# Designing a minibinder against a superoxide dismutase

The surface this binder covers, on a superoxide dismutase from Paniceae, consists of exposed β-strands and the loops beside them, with hydrophobic side chains set among charged ones. Every structure and binding outcome described here is a computational prediction, not a measurement.

The target sequence: MAGKAGGLKGVALIGGGANSTVAGALHFFQDPSTGYTEVRGRVTGLSPGMHGFHIHVFGDTTNGCNSTGPHFNPHNKPHGAPIDDQRHVGDLGNIVANKDGVAEVLIRDLQISLSGPHSILGRAVVVHADPDDLGRGKHACITTAIIL

The 93-residue starting binder: GRIIEITLLIKYDKEKDTYIITNLNSKGKVLREVEAPADHDVVIAQAASSAYPDLGPYIDISEKTFINEMIEILRVKLKENPDEVEIKLRFVQ

Structure prediction before any mutation:
């Protein structure tokens, strides 16, 4: 897993289930000197436009997205400034698929980590059919993968 | 009320032929950086949603509304200056 000079690594291999064309690989790298975690990869087979992109608590894909649990939110209560109290550590926003259905993913984020008690290793990354805007209705998760 | 500020900065990187979308807090610390292909429709969509995870817990604006408003602003600003856009987002909690 972390087998490198200067950083920790993870990978999530995205593959669609039956009747899904969504595929990809996401590579995670954390530079301990900066504290930022980079997520780099490509996801193909998406409808053009925005797709919610989240980390869920459980790396349990035995029932697809339904077994992955809620969004990873290790800071359940606000304590002060927005930066110090990020209730949606697992919310990485949206990824955007171009007209060919390809999302090029390159995100450097301060809040996710591959080390410590809030490590995302062993948890699930989830891609949704739509932006996760309202959160009140059905969410169509189209793919998920365990971060190893 | 408390003031929540995020600076959204979009810069074209001609060596990579990509756009770098950066969210900074009020103290100038980078919270998140996203690199997007130099396709204005992709860049606008990516940037429009970029700051919401850092703002949404603290504001009474839905993500859909936020994104729609930001798309309108970004389309105009990126057309005016394709090399650099800076937007300061300020809300009173």

The binder's third strand pairs with the target's backbone from L106 to L110, while its first helix lies across the target's M50, N94 and V96. Each round changes the current lead, which at first is this starting design.

## The paired strand and the helical face

How is binding affected by L31Q+E35G, where the binder's L31 and E35 make backbone hydrogen bonds with the target's L110 and L106, and E35 also rests against L106? Negatively, by prediction. The variant has no reliable placement on the target. Glycine's flexibility may loosen the strand, although either change could be responsible.

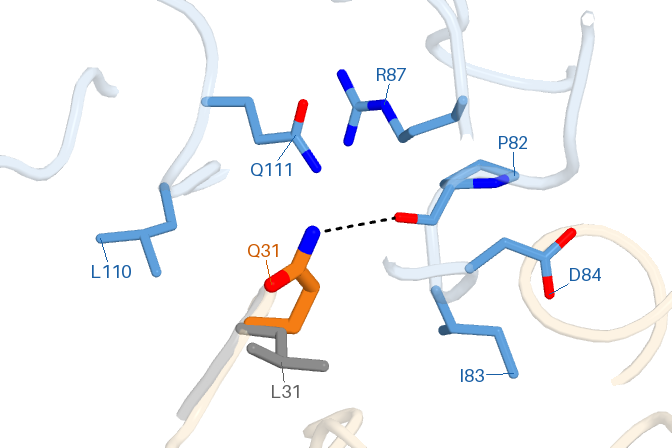
L31Q near the target's I83, R87 and L110, with the old side chain in gray, the new one in orange and target residues in blue. In every panel, a dashed line is a polar contact in that particular model; the text follows the consensus of the predictions, so the two can differ.

Does D60S, at a binder loop position with no lasting target contact, leave binding intact? No, it is predicted to impair it. Serine makes no lasting contact either, and the binder's A45 loses touch with the target's M50. The aspartate may help shape its loop, but the contacts do not establish a cause.

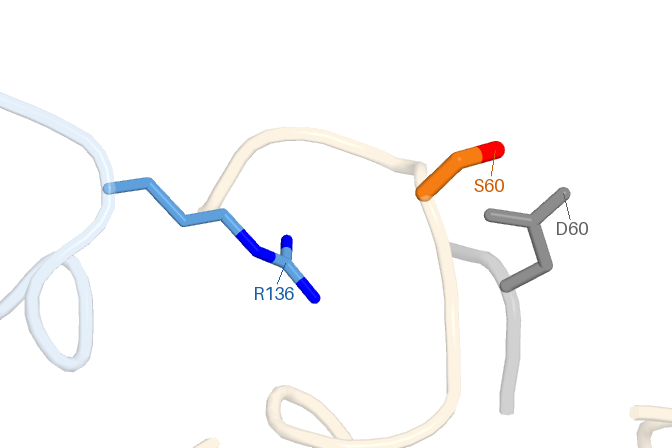
D60S with the target's R136.

The binder's P53, in the first helix, lies against the target's D91 and G93. Does P53K retain, exceed or fall short of the current lead's binding? It is predicted to fall far short, and no dependable complex emerges. A long, charged lysine probably fits poorly so close to the target's backbone.

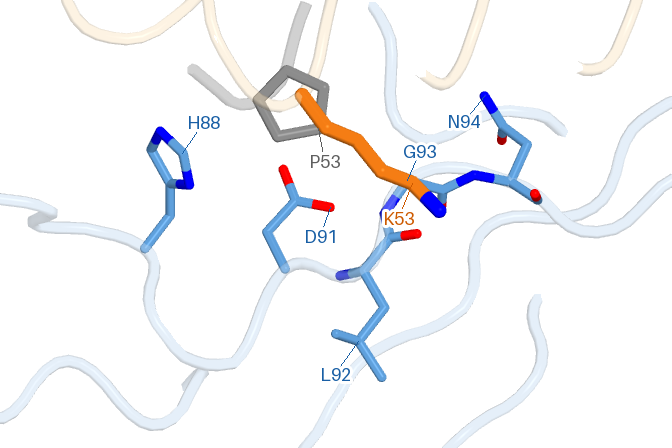
P53K, laid onto the earlier design's pose, with the target's D91, L92 and G93.

Is R32N+A45I expected to increase affinity, given that the binder's R32 touches the target's I107 and forms a salt bridge with D109, while A45 meets the target's M50 and V96? No, a large decrease is expected, with the binder's position left uncertain. Asparagine cannot keep the salt bridge, and branched isoleucine may sit awkwardly in the helix, but the two effects cannot be separated.

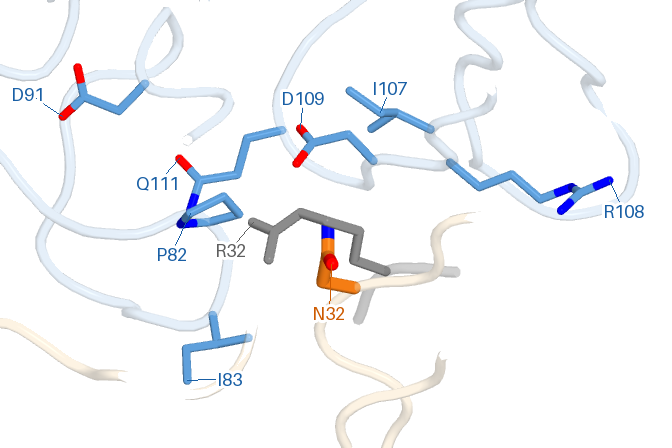
R32N with the target's I107, R108 and D109.

The binder's E63, in the second helix, hydrogen bonds to the target's N94 and the backbone of D133, and lies against the acidic D132 and D133. Does E63I affect binding? It seems to: predicted binding weakens. Isoleucine still touches both aspartates but makes neither hydrogen bond. Those bonds are apparently worth more than relief from charge repulsion.

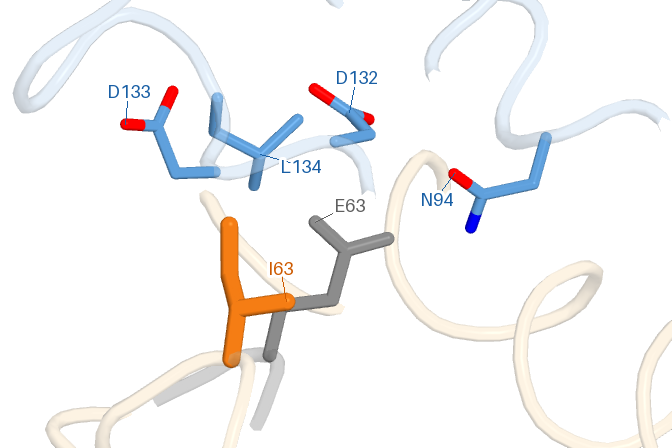
E63I with the target's N94, D132 and D133.

Does V34S, replacing a binder strand residue that rests on the target's I107, bind less well than the current lead? Yes, less well in the model. Serine still reaches I107, but the binder's Q46 loses its hydrogen bond to the backbone of the target's N94. Valine probably suits both the strand and its hydrophobic neighbor better.

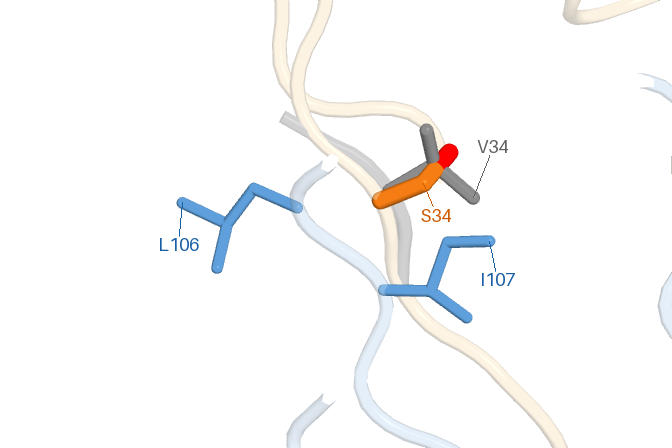
V34S with the target's L106 and I107.

How is binding affected by S50T, at a position in the binder's first helix that has no persistent target contact? Positively, the prediction says, and this variant becomes the current lead. Threonine has no persistent contact either, so the interface offers no direct explanation. Its extra methyl group might improve packing within the binder.

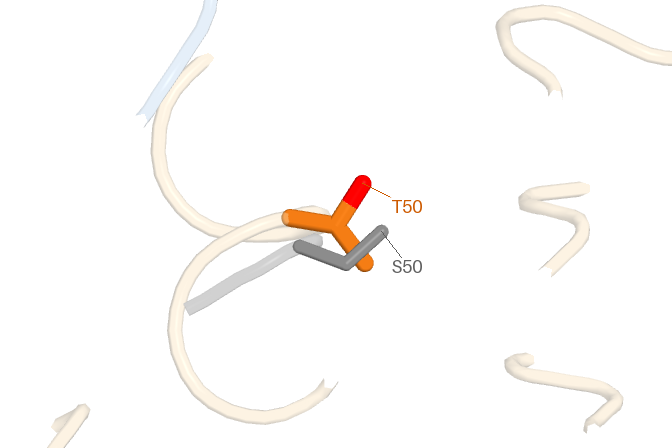
S50T, with no target residue near enough to be drawn.

In this lead, the binder's L31 pairs with the backbone of the target's L110, and E63 only grazes the target's N94. Does L31R+E63I leave binding intact? No, the modelled binding is severely impaired, and no trustworthy arrangement is found. E63I was already unfavorable alone, and a charged residue at 31 may add to the cost.

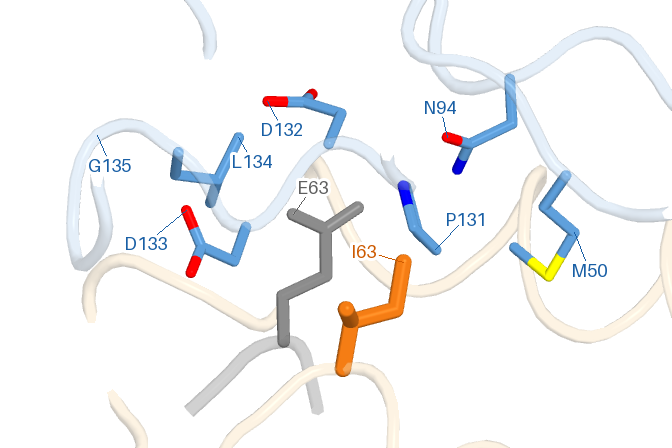
E63I with the target's N94, D132, D133 and L134.

Does V34W+E35L retain, exceed or fall short of the current lead's binding, with the binder's V34 on the target's I107 and E35 paired with and resting on L106? It falls well short in the prediction. Tryptophan reaches the target's I95 as well as I107, and leucine keeps the L106 contacts, but the binder's P37 comes away from the target's E104. The large ring may displace the strand's end, though losing the glutamate could also matter.

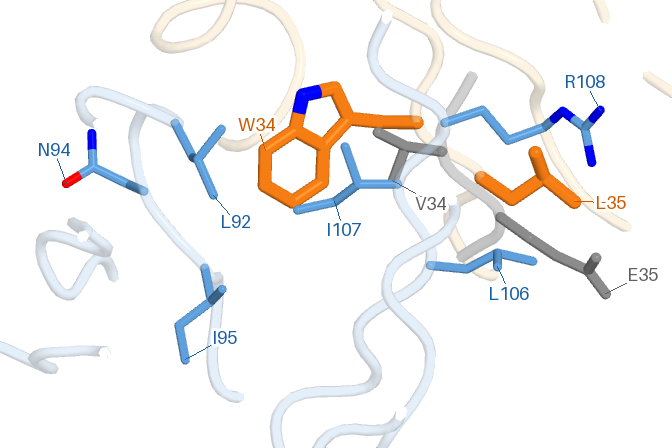
V34W+E35L with the target's I95, L106 and I107.

The binder's E33 holds the target's R108 through backbone pairing and a salt bridge, while Q46 hydrogen bonds to the backbone of the target's N94 and touches V96. Is E33Q+Q46V expected to increase affinity? No, a steep decrease is expected, and the model finds no convincing placement. The pair removes both the salt bridge's negative charge and a hydrogen-bonding amide, and either loss may be costly.

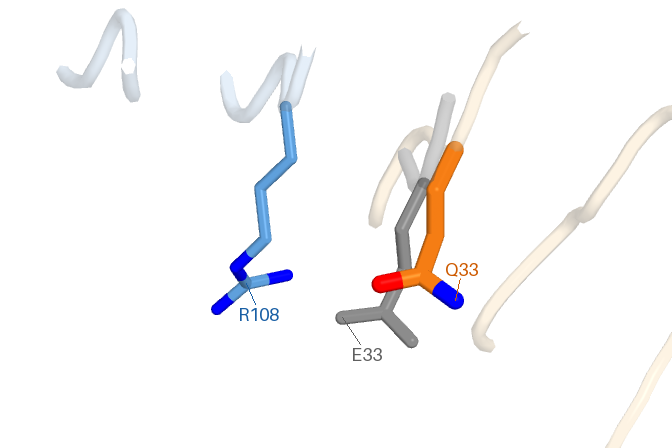
E33Q with the target's R108.

## Along the first helix

Does Y52F+P53V affect binding, where the binder's Y52 has no stable target contact and P53 rests on the target's D91? It seems to: predicted binding improves, and both changes enter the current lead.

Phenylalanine settles against the target's L134, and valine lightly brushes R87, D91, L92 and G93. The binder's S49 gains a hydrogen bond to the backbone of the target's N94. Meanwhile, the binder's L31, R32 and Y58 lose contacts with the target's L110, I107 and Q86, respectively. The new hydrophobic contact may help, as may removing a proline from a helix, but neither change is tested alone.

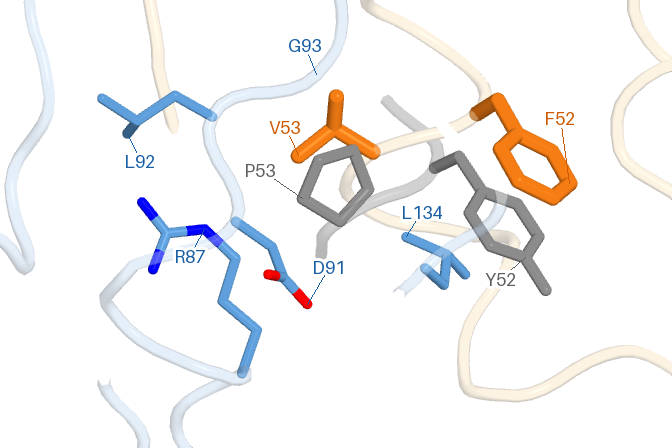
Y52F+P53V with the target's R87, D91, L92, G93 and L134.

Does V42Q, at a binder position resting on the target's V96 and N98, bind less well than the current lead? Yes, it is computed to bind less well. Glutamine only skims N98, and the binder's A45 also leaves V96, although its R2 gains a hydrogen bond to the backbone of the target's G80. A compact hydrophobic side chain seems better at covering V96.

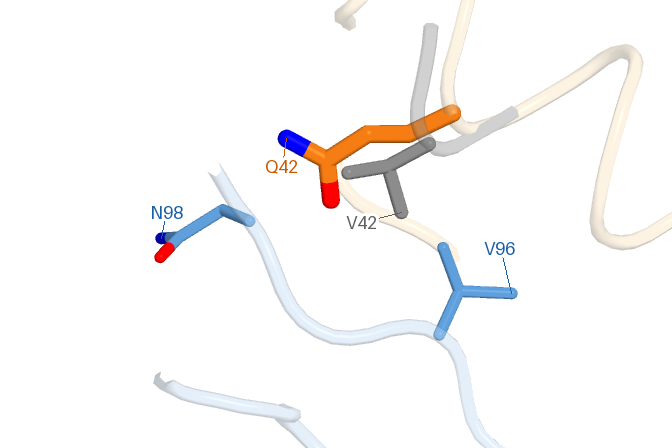
V42Q with the target's V96 and N98.

How is binding affected by V53I, given the binder valine's light contact with the target's R87, D91, L92 and G93? Negatively, according to the model. Isoleucine presses more firmly on L92 and G93, yet the closer contact brings no benefit. Together with the lysine result, this suggests limited room at 53.

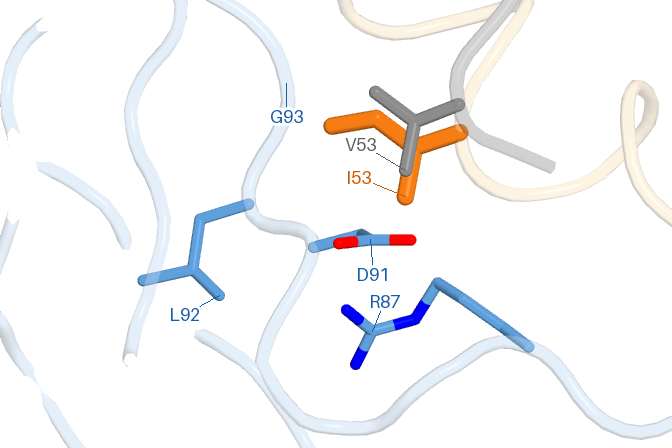
V53I with the target's R87, D91, L92 and G93.

The binder's Y58 lies along the target's loop from G80 to I83 and hydrogen bonds to the backbone at P82 and D85. Does Y58H leave binding intact? Yes, predicted binding is essentially untouched, and the current lead keeps its tyrosine. Histidine rests on the target's P82 and Q86 without those hydrogen bonds, so a smaller ring may be enough here.

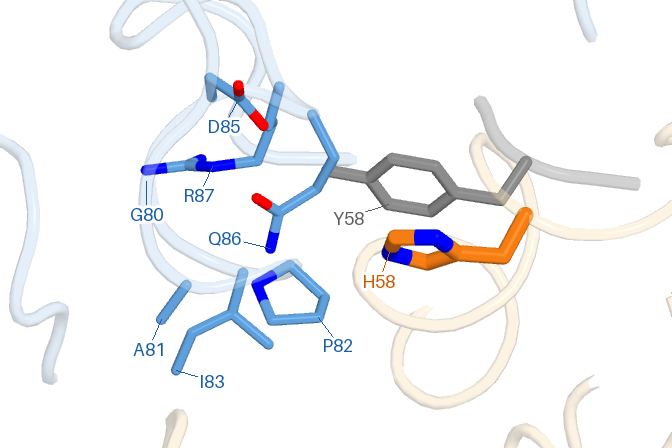
Y58H with the target's loop, including P82, I83, D85 and Q86.

## The strand's end and the two helices

Does A36Q, at a binder strand position with no sustained target contact, retain, exceed or fall short of the current lead's binding? It is predicted to exceed it, and the change is carried forward. Glutamine hydrogen bonds to the backbone of the target's E104, and the binder's L31 recovers its pairing with the target's L110. The longer, polar side chain plausibly helps fasten the strand.

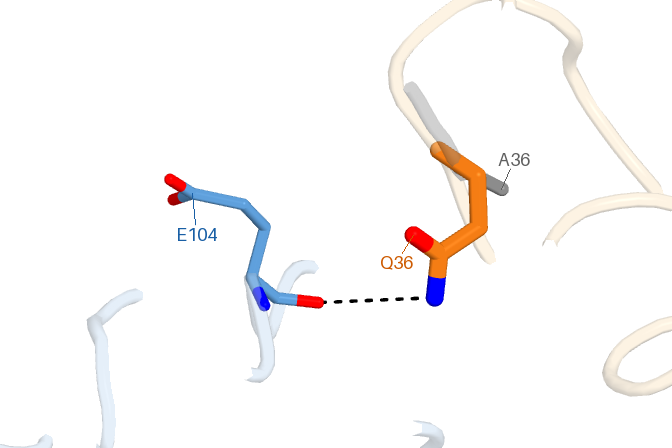
A36Q with the target's E104.

Is A45K+D54F expected to increase affinity, where the binder's A45 touches the target's V96 and D54 just reaches R87? No, essentially no change is expected, so the current lead stays. Lysine lies across the target's M50 and V96, while phenylalanine remains only lightly in contact with R87. The binder's R32 trades packing on the target's D109 for packing on I107 and a hydrogen bond to the backbone of L92. Position 45 can apparently hold a long, flexible side chain, at least in this combination.

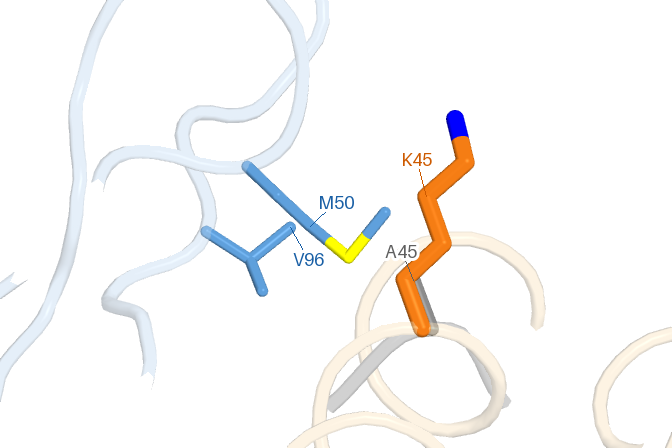
A45K with the target's M50 and V96.

The binder's Q46 hydrogen bonds to the backbone of the target's N94 and touches V96. Its E63 bonds to N94 and the backbone of D133 while resting on D132. Does Q46I+E63I affect binding? It seems to: predicted binding weakens sharply.

I46 meets the target's I95 and V96, and I63 meets P131 and D133, but neither side chain can hydrogen bond. The binder's L31, S49 and F52 gain packing, while its K29 and V30 lose the target's L110 and Y36. Added packing probably cannot replace the polar links around N94, though Q46I's own share is unknown.

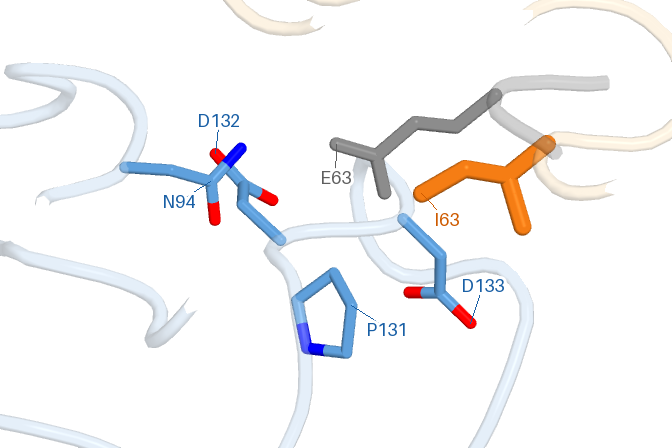
E63I with the target's N94, P131, D132 and D133.

## What this surface asks of a binder

The best design overall carries A36Q+S50T+Y52F+P53V. It is predicted to bind far better than the starting design, with a confidently modelled interface.

Its sequence: GRIIEITLLIKYDKEKDTYIITNLNSKGKVLREVEQPADHDVVIAQAASTAFVDLGPYIDISEKTFINEMIEILRVKLKENPDEVEIKLRFVQ

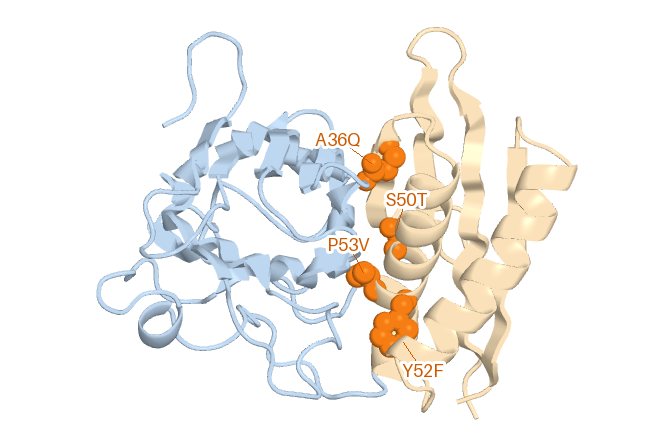
The final complex, with the target in pale blue, the binder in pale orange and side chains that differ from the start as orange spheres.

The predictions favor a binder strand paired with the target's L106, R108 and L110. Along that strand, R32 complements the target's D109, and E33 and E35 complement R108, although these charges are only ever changed in combinations. Binder position 34 favors valine against the target's I107, and 36 favors a glutamine that reaches the backbone of E104.

On the binder's helices, the predictions favor compact, hydrophobic V42 over the target's V96, and hydrogen-bonding Q46, S49 and E63 around its N94. F52 against the target's L134 and a small valine at 53 are favored as a pair, and T50 helps for reasons that remain unclear. Binder positions 45, 54 and 58 appear more tolerant.

The predictions argue against polar replacements for the binder's V34 or V42, side chains larger than valine at 53, and hydrophobic replacements for its hydrogen bond partners of the target's N94. They also favor keeping the binder's D60, even though it makes no lasting contact with the target.